# A nanobody against Streptomyces Immunity protein 50

Target, Immunity protein 50: MSWTSLLRNPEGITSVYQGNPPDLVGVQLHEVVLRTDGQTLTLRLDLARYPEQPPRKWAVQRFNTTQVEISFSGIKEIALEGFGTDIRADVSLTSENGVTLDVTSSEARIRAVADTVFISKLTAYANEV

Starting nanobody, numbered sequentially rather than by an antibody scheme: EVQLVESGGGVVQPGGSLRLSCAASGFSISKYAMYWYRQAAGIERELIASISRNGFTLYVDSVKGRFTISRDNSENTMYLQMNSLRAEDTGLYYCTASKEDVLRLRSPRGVDYWGQGTLVTVSS

Computed backbone of the complex, before any changes:
């Protein structure tokens, strides 16, 4: 089952990818940020595949990389193992009384349990060749 | 002049305890999230504990249950109580501050101020 089926707001990314969004395996994970006043955890990452029919605004700018911010609200648990500069990670979302996030890389693991998950930002840019 | 000055480091035997202090001057910590990082020889600095402006705490698993971060805004000071110390806890401990009310969990990006570090040595 696609990770997008767990989103509170799947329509944007589903539309951009014509119903076939990429998975979150081996993604380039740029940031993991916890907002403490709202108990919100946000991942900023590049998706593994750029859409075949991108939105016109992206196409005219010759972008080649899709970036998302995936936000988790109502954090109930969070666990951190390790710390590193490795930006390649496998991101797993599962539904089990809310949403469980598991981020795994060679140097670190982040696990969180949240009430809901949604895309808070969907954008694109031109990544260097 | 803005400064963060760590103190309380030293040599301790395994199983022992230390209490680190981080005194801030030139700004009020009440508006800042505060962090402890540690750096062992030959390794990049690692986040070990954090405390938000509102007192929310987060620890990496390797120190959870053994270390306690706290803050005293009236004394403009943050603390790290370290219990049940192990040889792998040896390293330089840095106090840091960030004005944003967020905790960055992979990178020290967004840290506004760094202390100079205090050395903790756990004899093996």
């Amino acid at each position: 089952m696609s990770w997008t089926s767990l989103l509170r707001n799947p329509e944007g990314i589903t539309s951009v990818y014509q119903g076939n969004p990429p998975d979150l395996v081996g993604v380039q994970l740029h940031e993991v940020v916890l907002r403490t006043d709202g108990q919100t955890l946000t991942l900023r990452l590049d998706l593994a595949r750029y859409p075949e029919q991108p939105p016109r605004k992206w196409a005219v700018q010759r972008f080649n990389t899709t970036q998302v911010e995936i936000s988790f609200s109502g954090i109930k648990e969070i666990a951190l193992e390790g710390f590193g500069t490795d930006i390649r990670a496998d991101v797993s979302l599962t539904s089990e009384n809310g949403v469980t996030l598991d981020v795994t890389s060679s140097e670190a693991r982040i696990r969180a349990v949240a009430d809901t998950v949604f895309i808070s930002k969907l954008t694109a840019y031109a990544n260097e060749v | 002049e803005v400064q963060l000055v760590e103190s309380g480091g030293g040599v301790v035997q395994p199983g022992g305890s230390l209490r680190l202090s981080c005194a801030a001057s030139g700004f009020s910590i009440s508006k800042y999230a505060m962090y402890w990082y540690r750096q062992a020889a030959g390794i990049e600095r690692e986040l070990i504990a954090s405390i938000s402006r509102n007192g929310f705490t987060l620890y990496v698993d390797s120190v959870k249950g053994r270390f306690t971060i706290s803050r005293d805004n009236s004394e403009n000071t943050m603390y790290l109580q370290m219990n049940s110390l192990r040889a792998e806890d040896t390293g330089l401990y840095y106090c840091t501050a960030s004005k944003e009310d967020v905790l960055r969990l992979r990178s020290p990006r967004g840290v506004d101020y760094w202390g100079q570090g205090t050395l903790v040595t756990v004899s093996s």

None of these binders was made or tested; all structures and binding effects are computed predictions.

## CDR3 along the target strand

The first candidate, S107V, was predicted to bind less tightly than the starting design. Binder S107, in CDR3, had only grazed target F83. The valine variant could not be placed reliably, so the cause remained unclear.

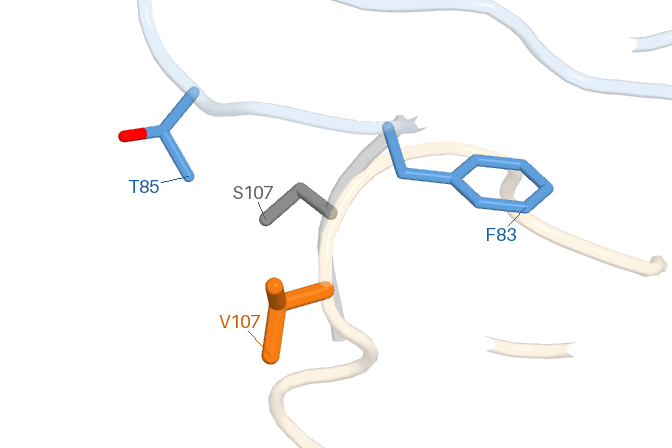
S107V near target F83 and T85, with the old side chain gray, the new one orange and target residues blue. Only one of the repeated predictions is pictured each time, with dashes for its possible hydrogen bonds; some don't hold up in repeat predictions, and the text doesn't count them.

P108D, set against the starting design, was a far stronger predicted binder. The proline had rested on target F83. Aspartate instead packed against target H30 and hydrogen-bonded to it, including backbone to backbone, while binder R106 gained a backbone bond to target V32. Proline lacks an amide hydrogen and restricts the chain, so replacing it probably let CDR3 pair further along the target strand. The swap was kept.

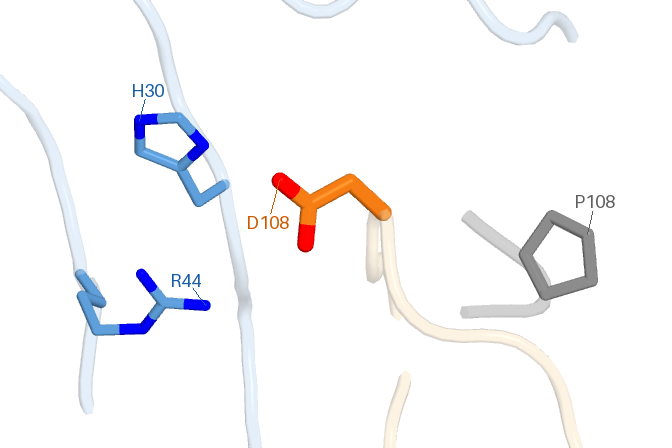
P108D with target H30 and R44, the old binder laid onto the new pose.

With L103I, the binder was expected to hold the target less firmly than the best design so far. This CDR3 position kept its backbone bond to target L34 but stopped packing against it, and binder L47 replaced I43 against target F83. The lost L34 packing may explain the drop.

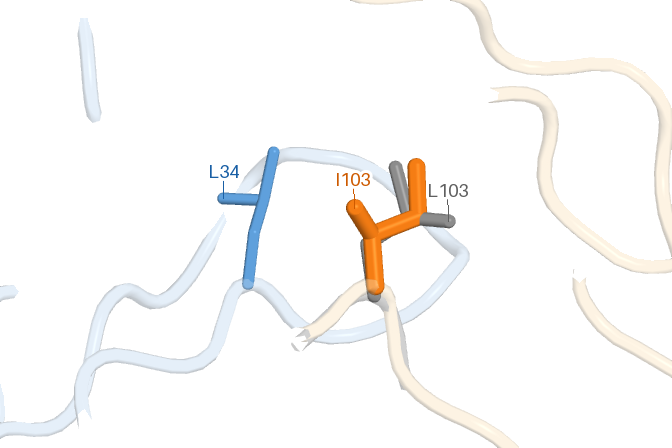
L103I beside target L34.

## CDR2 and the target loop at T36

The S52E variant was predicted to bind far less tightly than the best design so far. Binder S52 had sat against target T36, and the glutamate variant gave no dependable pose. A long acidic side chain may fit poorly there, particularly with target D37 in the same loop.

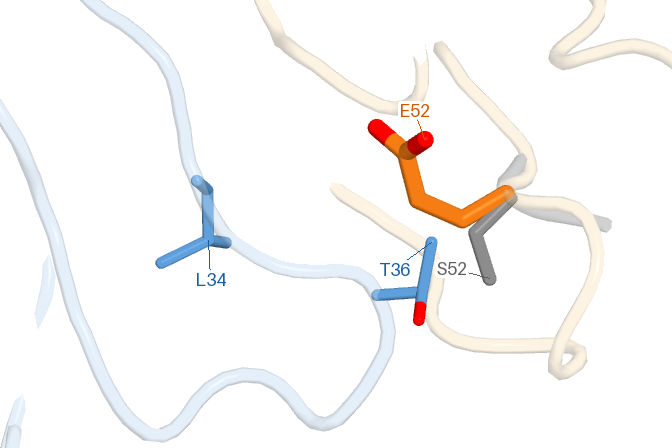
S52E with target L34 and T36, the variant laid onto the earlier design's pose.

## CDR3 around target H30 and V32, and the flanking framework

R106Y came out as a stronger predicted binder than the best design so far. Arginine had touched target L29 and V32 and hydrogen-bonded to target S105 and the D86 backbone. Tyrosine gave up the S105 bond, kept the rest, and added packing on target H30, E31, F83, G84, T85 and I87, plus a bond to the I87 backbone. The ring seemed to fill the space between strand and loop better, and it was carried forward.

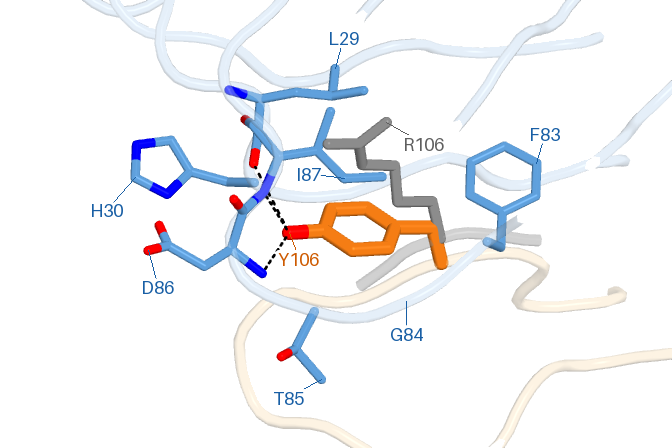
R106Y among target L29, H30 and the loop from F83 to I87.

With E100D/L105V/Y106F/V111F, modelled binding improved again, and all four CDR3 swaps were kept. Binder positions 100 and 111 had no steady target contact before or after. Valine preserved leucine's packing on target V32 and L80, while phenylalanine lost tyrosine's loop hydrogen bonds and its packing on target F83 through T85. Elsewhere, binder L58 reached target L34, binder K64 bonded to the target I78 backbone, and binder S107 to target E31. Binder E46 no longer lay near the like-charged target E81, though bonds to E81 also vanished. No single swap could be credited.

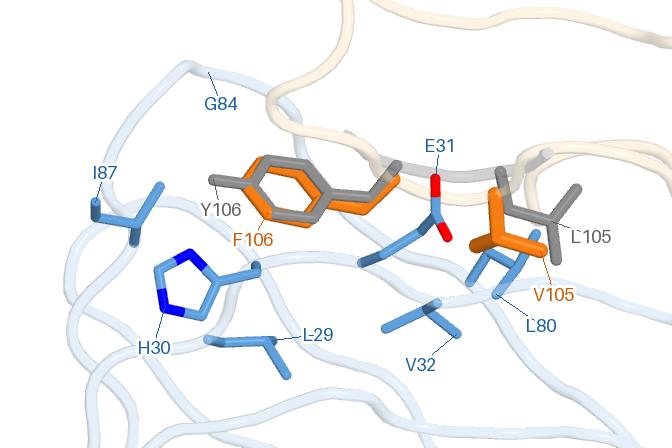
Y106F and L105V with target L29, H30, E31, V32, L80, G84 and I87.

The D108S variant was predicted to bind less tightly than this new best design. Serine retained backbone pairing and packing with target H30 but lost aspartate's salt bridge to target R44. Binder S107 and R109 also let go of target E31. This suggested that the negative charge mattered beyond simply replacing proline.

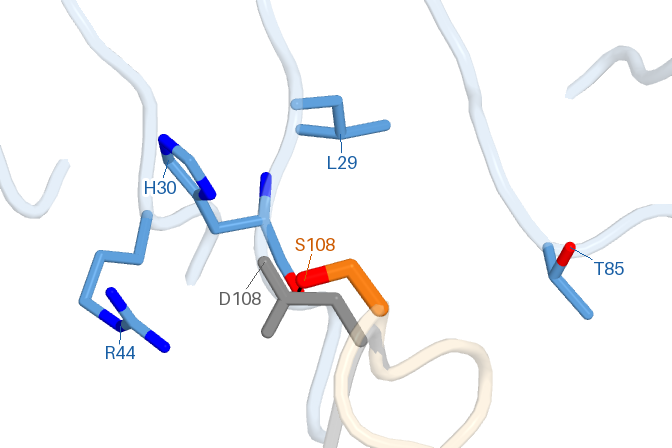
D108S with target L29, H30, R44 and T85.

N54S/L58Y/R104K/F106M, set against the best design so far, was a far weaker predicted binder. Binder positions 54, in CDR2, and 104 made marginal contact at most, and methionine kept the contacts of F106. Framework L58, however, had packed on target L34, I78 and L80, whereas tyrosine merely brushed L34. Binder V60 and D61 also lost hold of target L80. Disruption of this hydrophobic patch by a bulkier residue seemed likely, although L58Y was never tried alone.

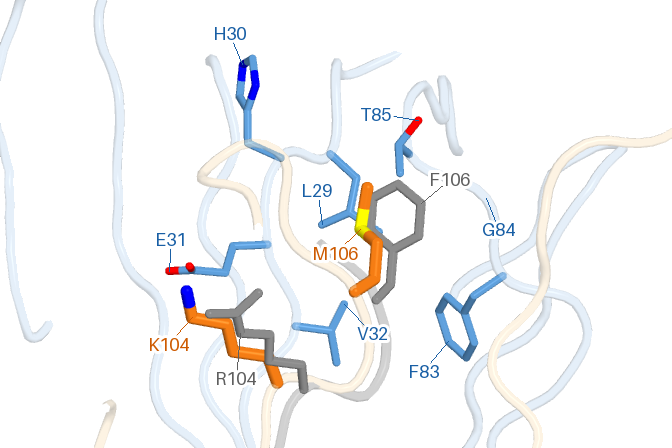
F106M and R104K with target L29 through V32 and F83 through T85.

With F106Y, the binder was expected to hold the target about as well as the best design so far. Bonds to the target D86 and I87 backbones returned, while binder D101 lost one to target T36. The hydroxyl's bonds may only have repaid the cost of removing it from water. Phenylalanine stayed.

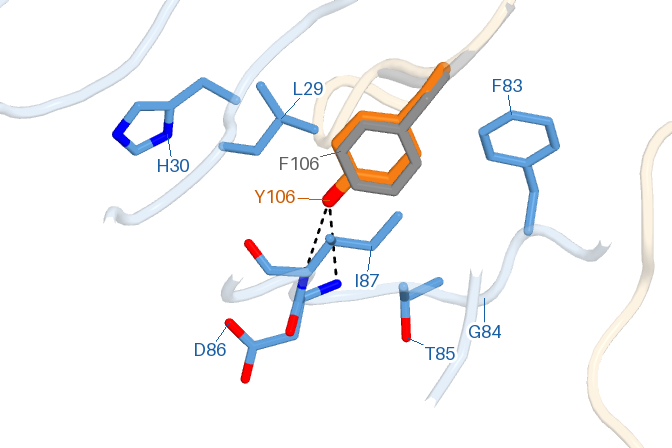
F106Y among target L29, H30 and the loop from F83 to I87.

## Early CDR3 beside target V33 to T36

The V102T variant was predicted to bind about as tightly as the best design so far and was not kept. Valine had lain against target V33 and R35; the similarly shaped threonine touched only V33. The R35 contact apparently contributed little.

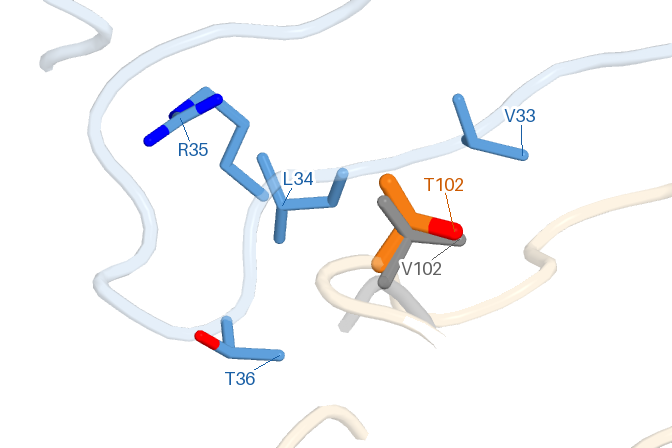
V102T with target V33, L34, R35 and T36.

L103I, now tried on the updated best design, was an equivalent binder by prediction. Both residues made only the backbone bond to target L34. Leucine no longer had packing to lose here, which may be why the same swap had cost something earlier. Leucine was retained.

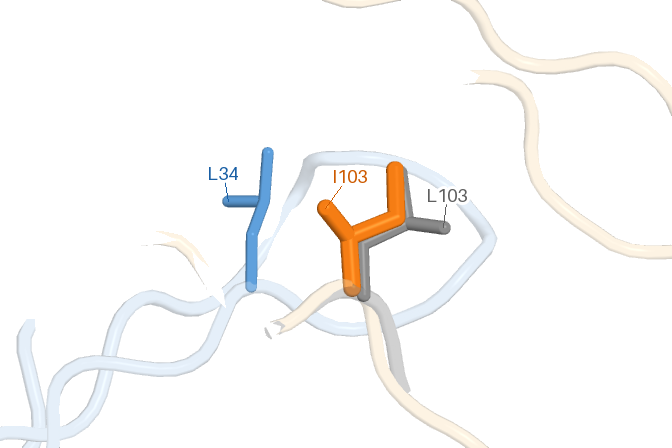
L103I next to target L34.

With D101T, computed binding fell below that of the best design so far. Aspartate had hydrogen-bonded through its backbone to target T36, whereas threonine made no lasting contact, and binder S107 lost its bond to target E31. Since the T36 bonds came from the main chain, the branched threonine probably acted by changing the loop's shape.

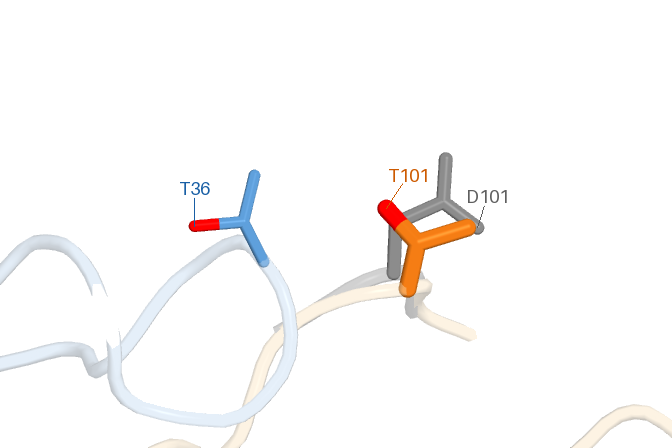
D101T beside target T36.

## CDR3 facing target V32, L80 and R44

The F106L variant was predicted to bind about as tightly as the best design so far and was not adopted. Leucine kept the backbone bond and packing with target V32 but shed contacts with target L29, H30, E31 and I87. In this background an aromatic ring seemed dispensable, which the lost contacts alone would not have suggested.

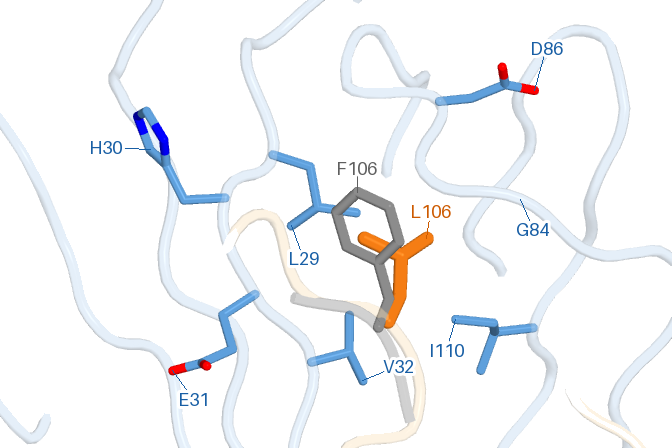
F106L with target L29 through V32, G84, D86 and I110.

V105F, compared with the best design so far, was a far weaker predicted binder. Phenylalanine kept valine's contacts with target V32 and L80 and reached L34 and L41 as well. However, binder L58 lost target L34, and binder K64 lost its bond to target I78. The ring may have crowded the framework away from a site that accommodated valine or leucine.

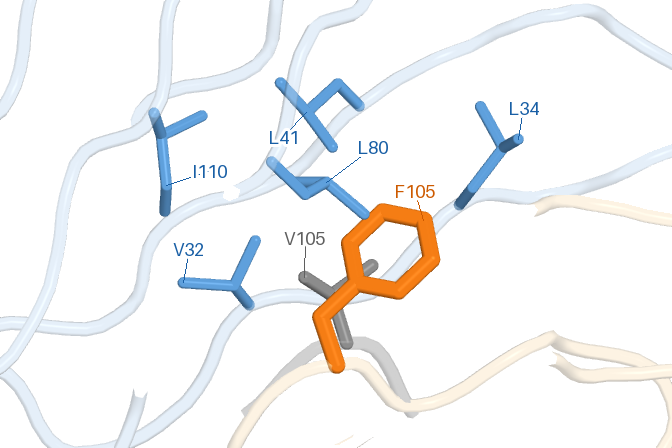
V105F among target V32, L34, L41, L80 and I110.

With V102T/F106R/D108E/R109G, the binder was expected to hold the target far less firmly than the best design so far, and no reliable pose emerged. The swaps removed binder F106's ring and R109's means of pairing with target E31, and lengthened the acid that had met target R44. V102T alone had been neutral, but blame could not be divided further.

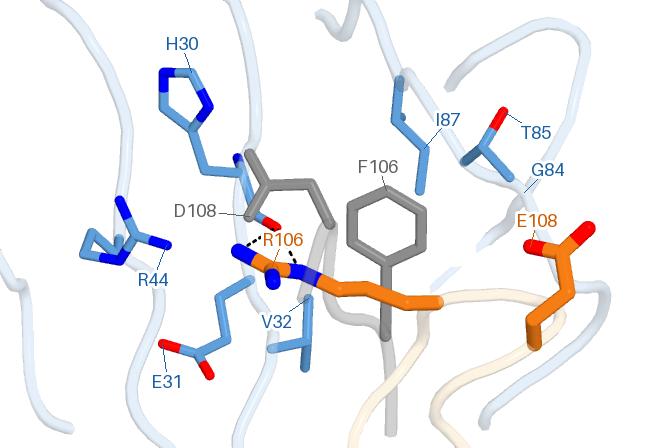
F106R and D108E with target H30, E31, V32, R44, G84, T85 and I87.

The V105L/F106R/D108G/R109T variant was predicted to bind far less tightly than the best design so far. It too could not be placed with confidence. Leucine at binder position 105 had been accommodated earlier, so likelier causes were the charged residue at 106 and the removal of the side chains that bridged to target R44 and E31.

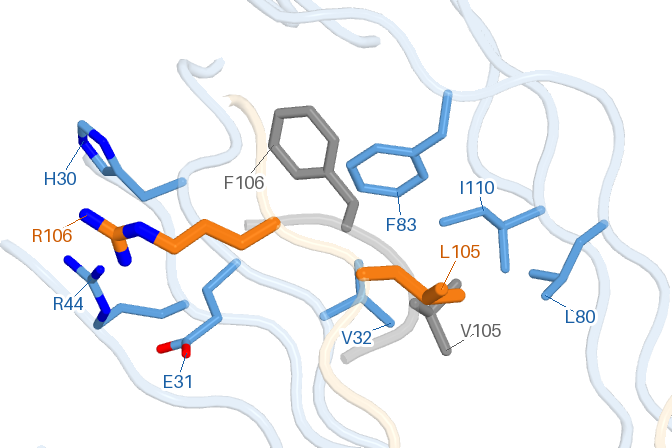
F106R and V105L with target H30, E31, V32, R44, L80, F83 and I110.

## The whole interface

The best design overall carried E100D/L105V/R106F/P108D/V111F. It was predicted to bind far more tightly than the start, with moderate confidence in its modelled interface.

Final sequence: EVQLVESGGGVVQPGGSLRLSCAASGFSISKYAMYWYRQAAGIERELIASISRNGFTLYVDSVKGRFTISRDNSENTMYLQMNSLRAEDTGLYYCTASKDDVLRVFSDRGFDYWGQGTLVTVSS

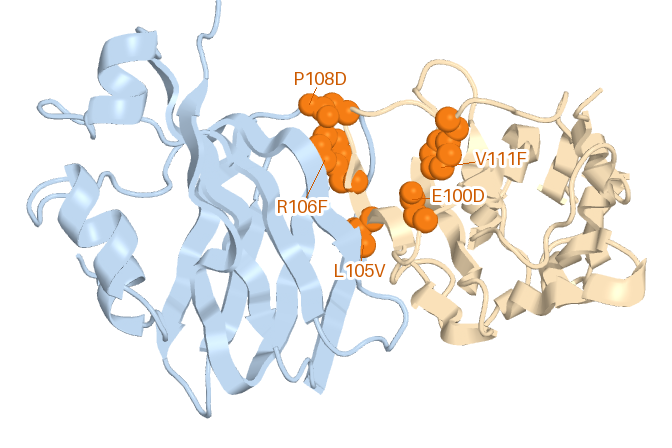
The final complex, target pale blue and binder pale orange, with side chains that differ from the start as orange spheres.

The predictions favor a CDR3 whose backbone pairs with target H30, V32, L34 and T36. On the binder, they favor aspartate at 108, facing target R44, and aspartate over threonine at 101. Position 105 suits a modest aliphatic residue, and 106 a largely hydrophobic one, with phenylalanine, tyrosine and leucine comparable. Position 102 tolerates threonine. The favored designs also kept binder R109 opposite target E31, a small S52 against target T36, and framework L58, V60 and D61 around target L80.

They disfavor proline or serine at binder position 108, glutamate at 52, phenylalanine at 105, arginine at 106 and valine at 107. Extra CDR3 packing did not pay when framework contacts were lost along with it.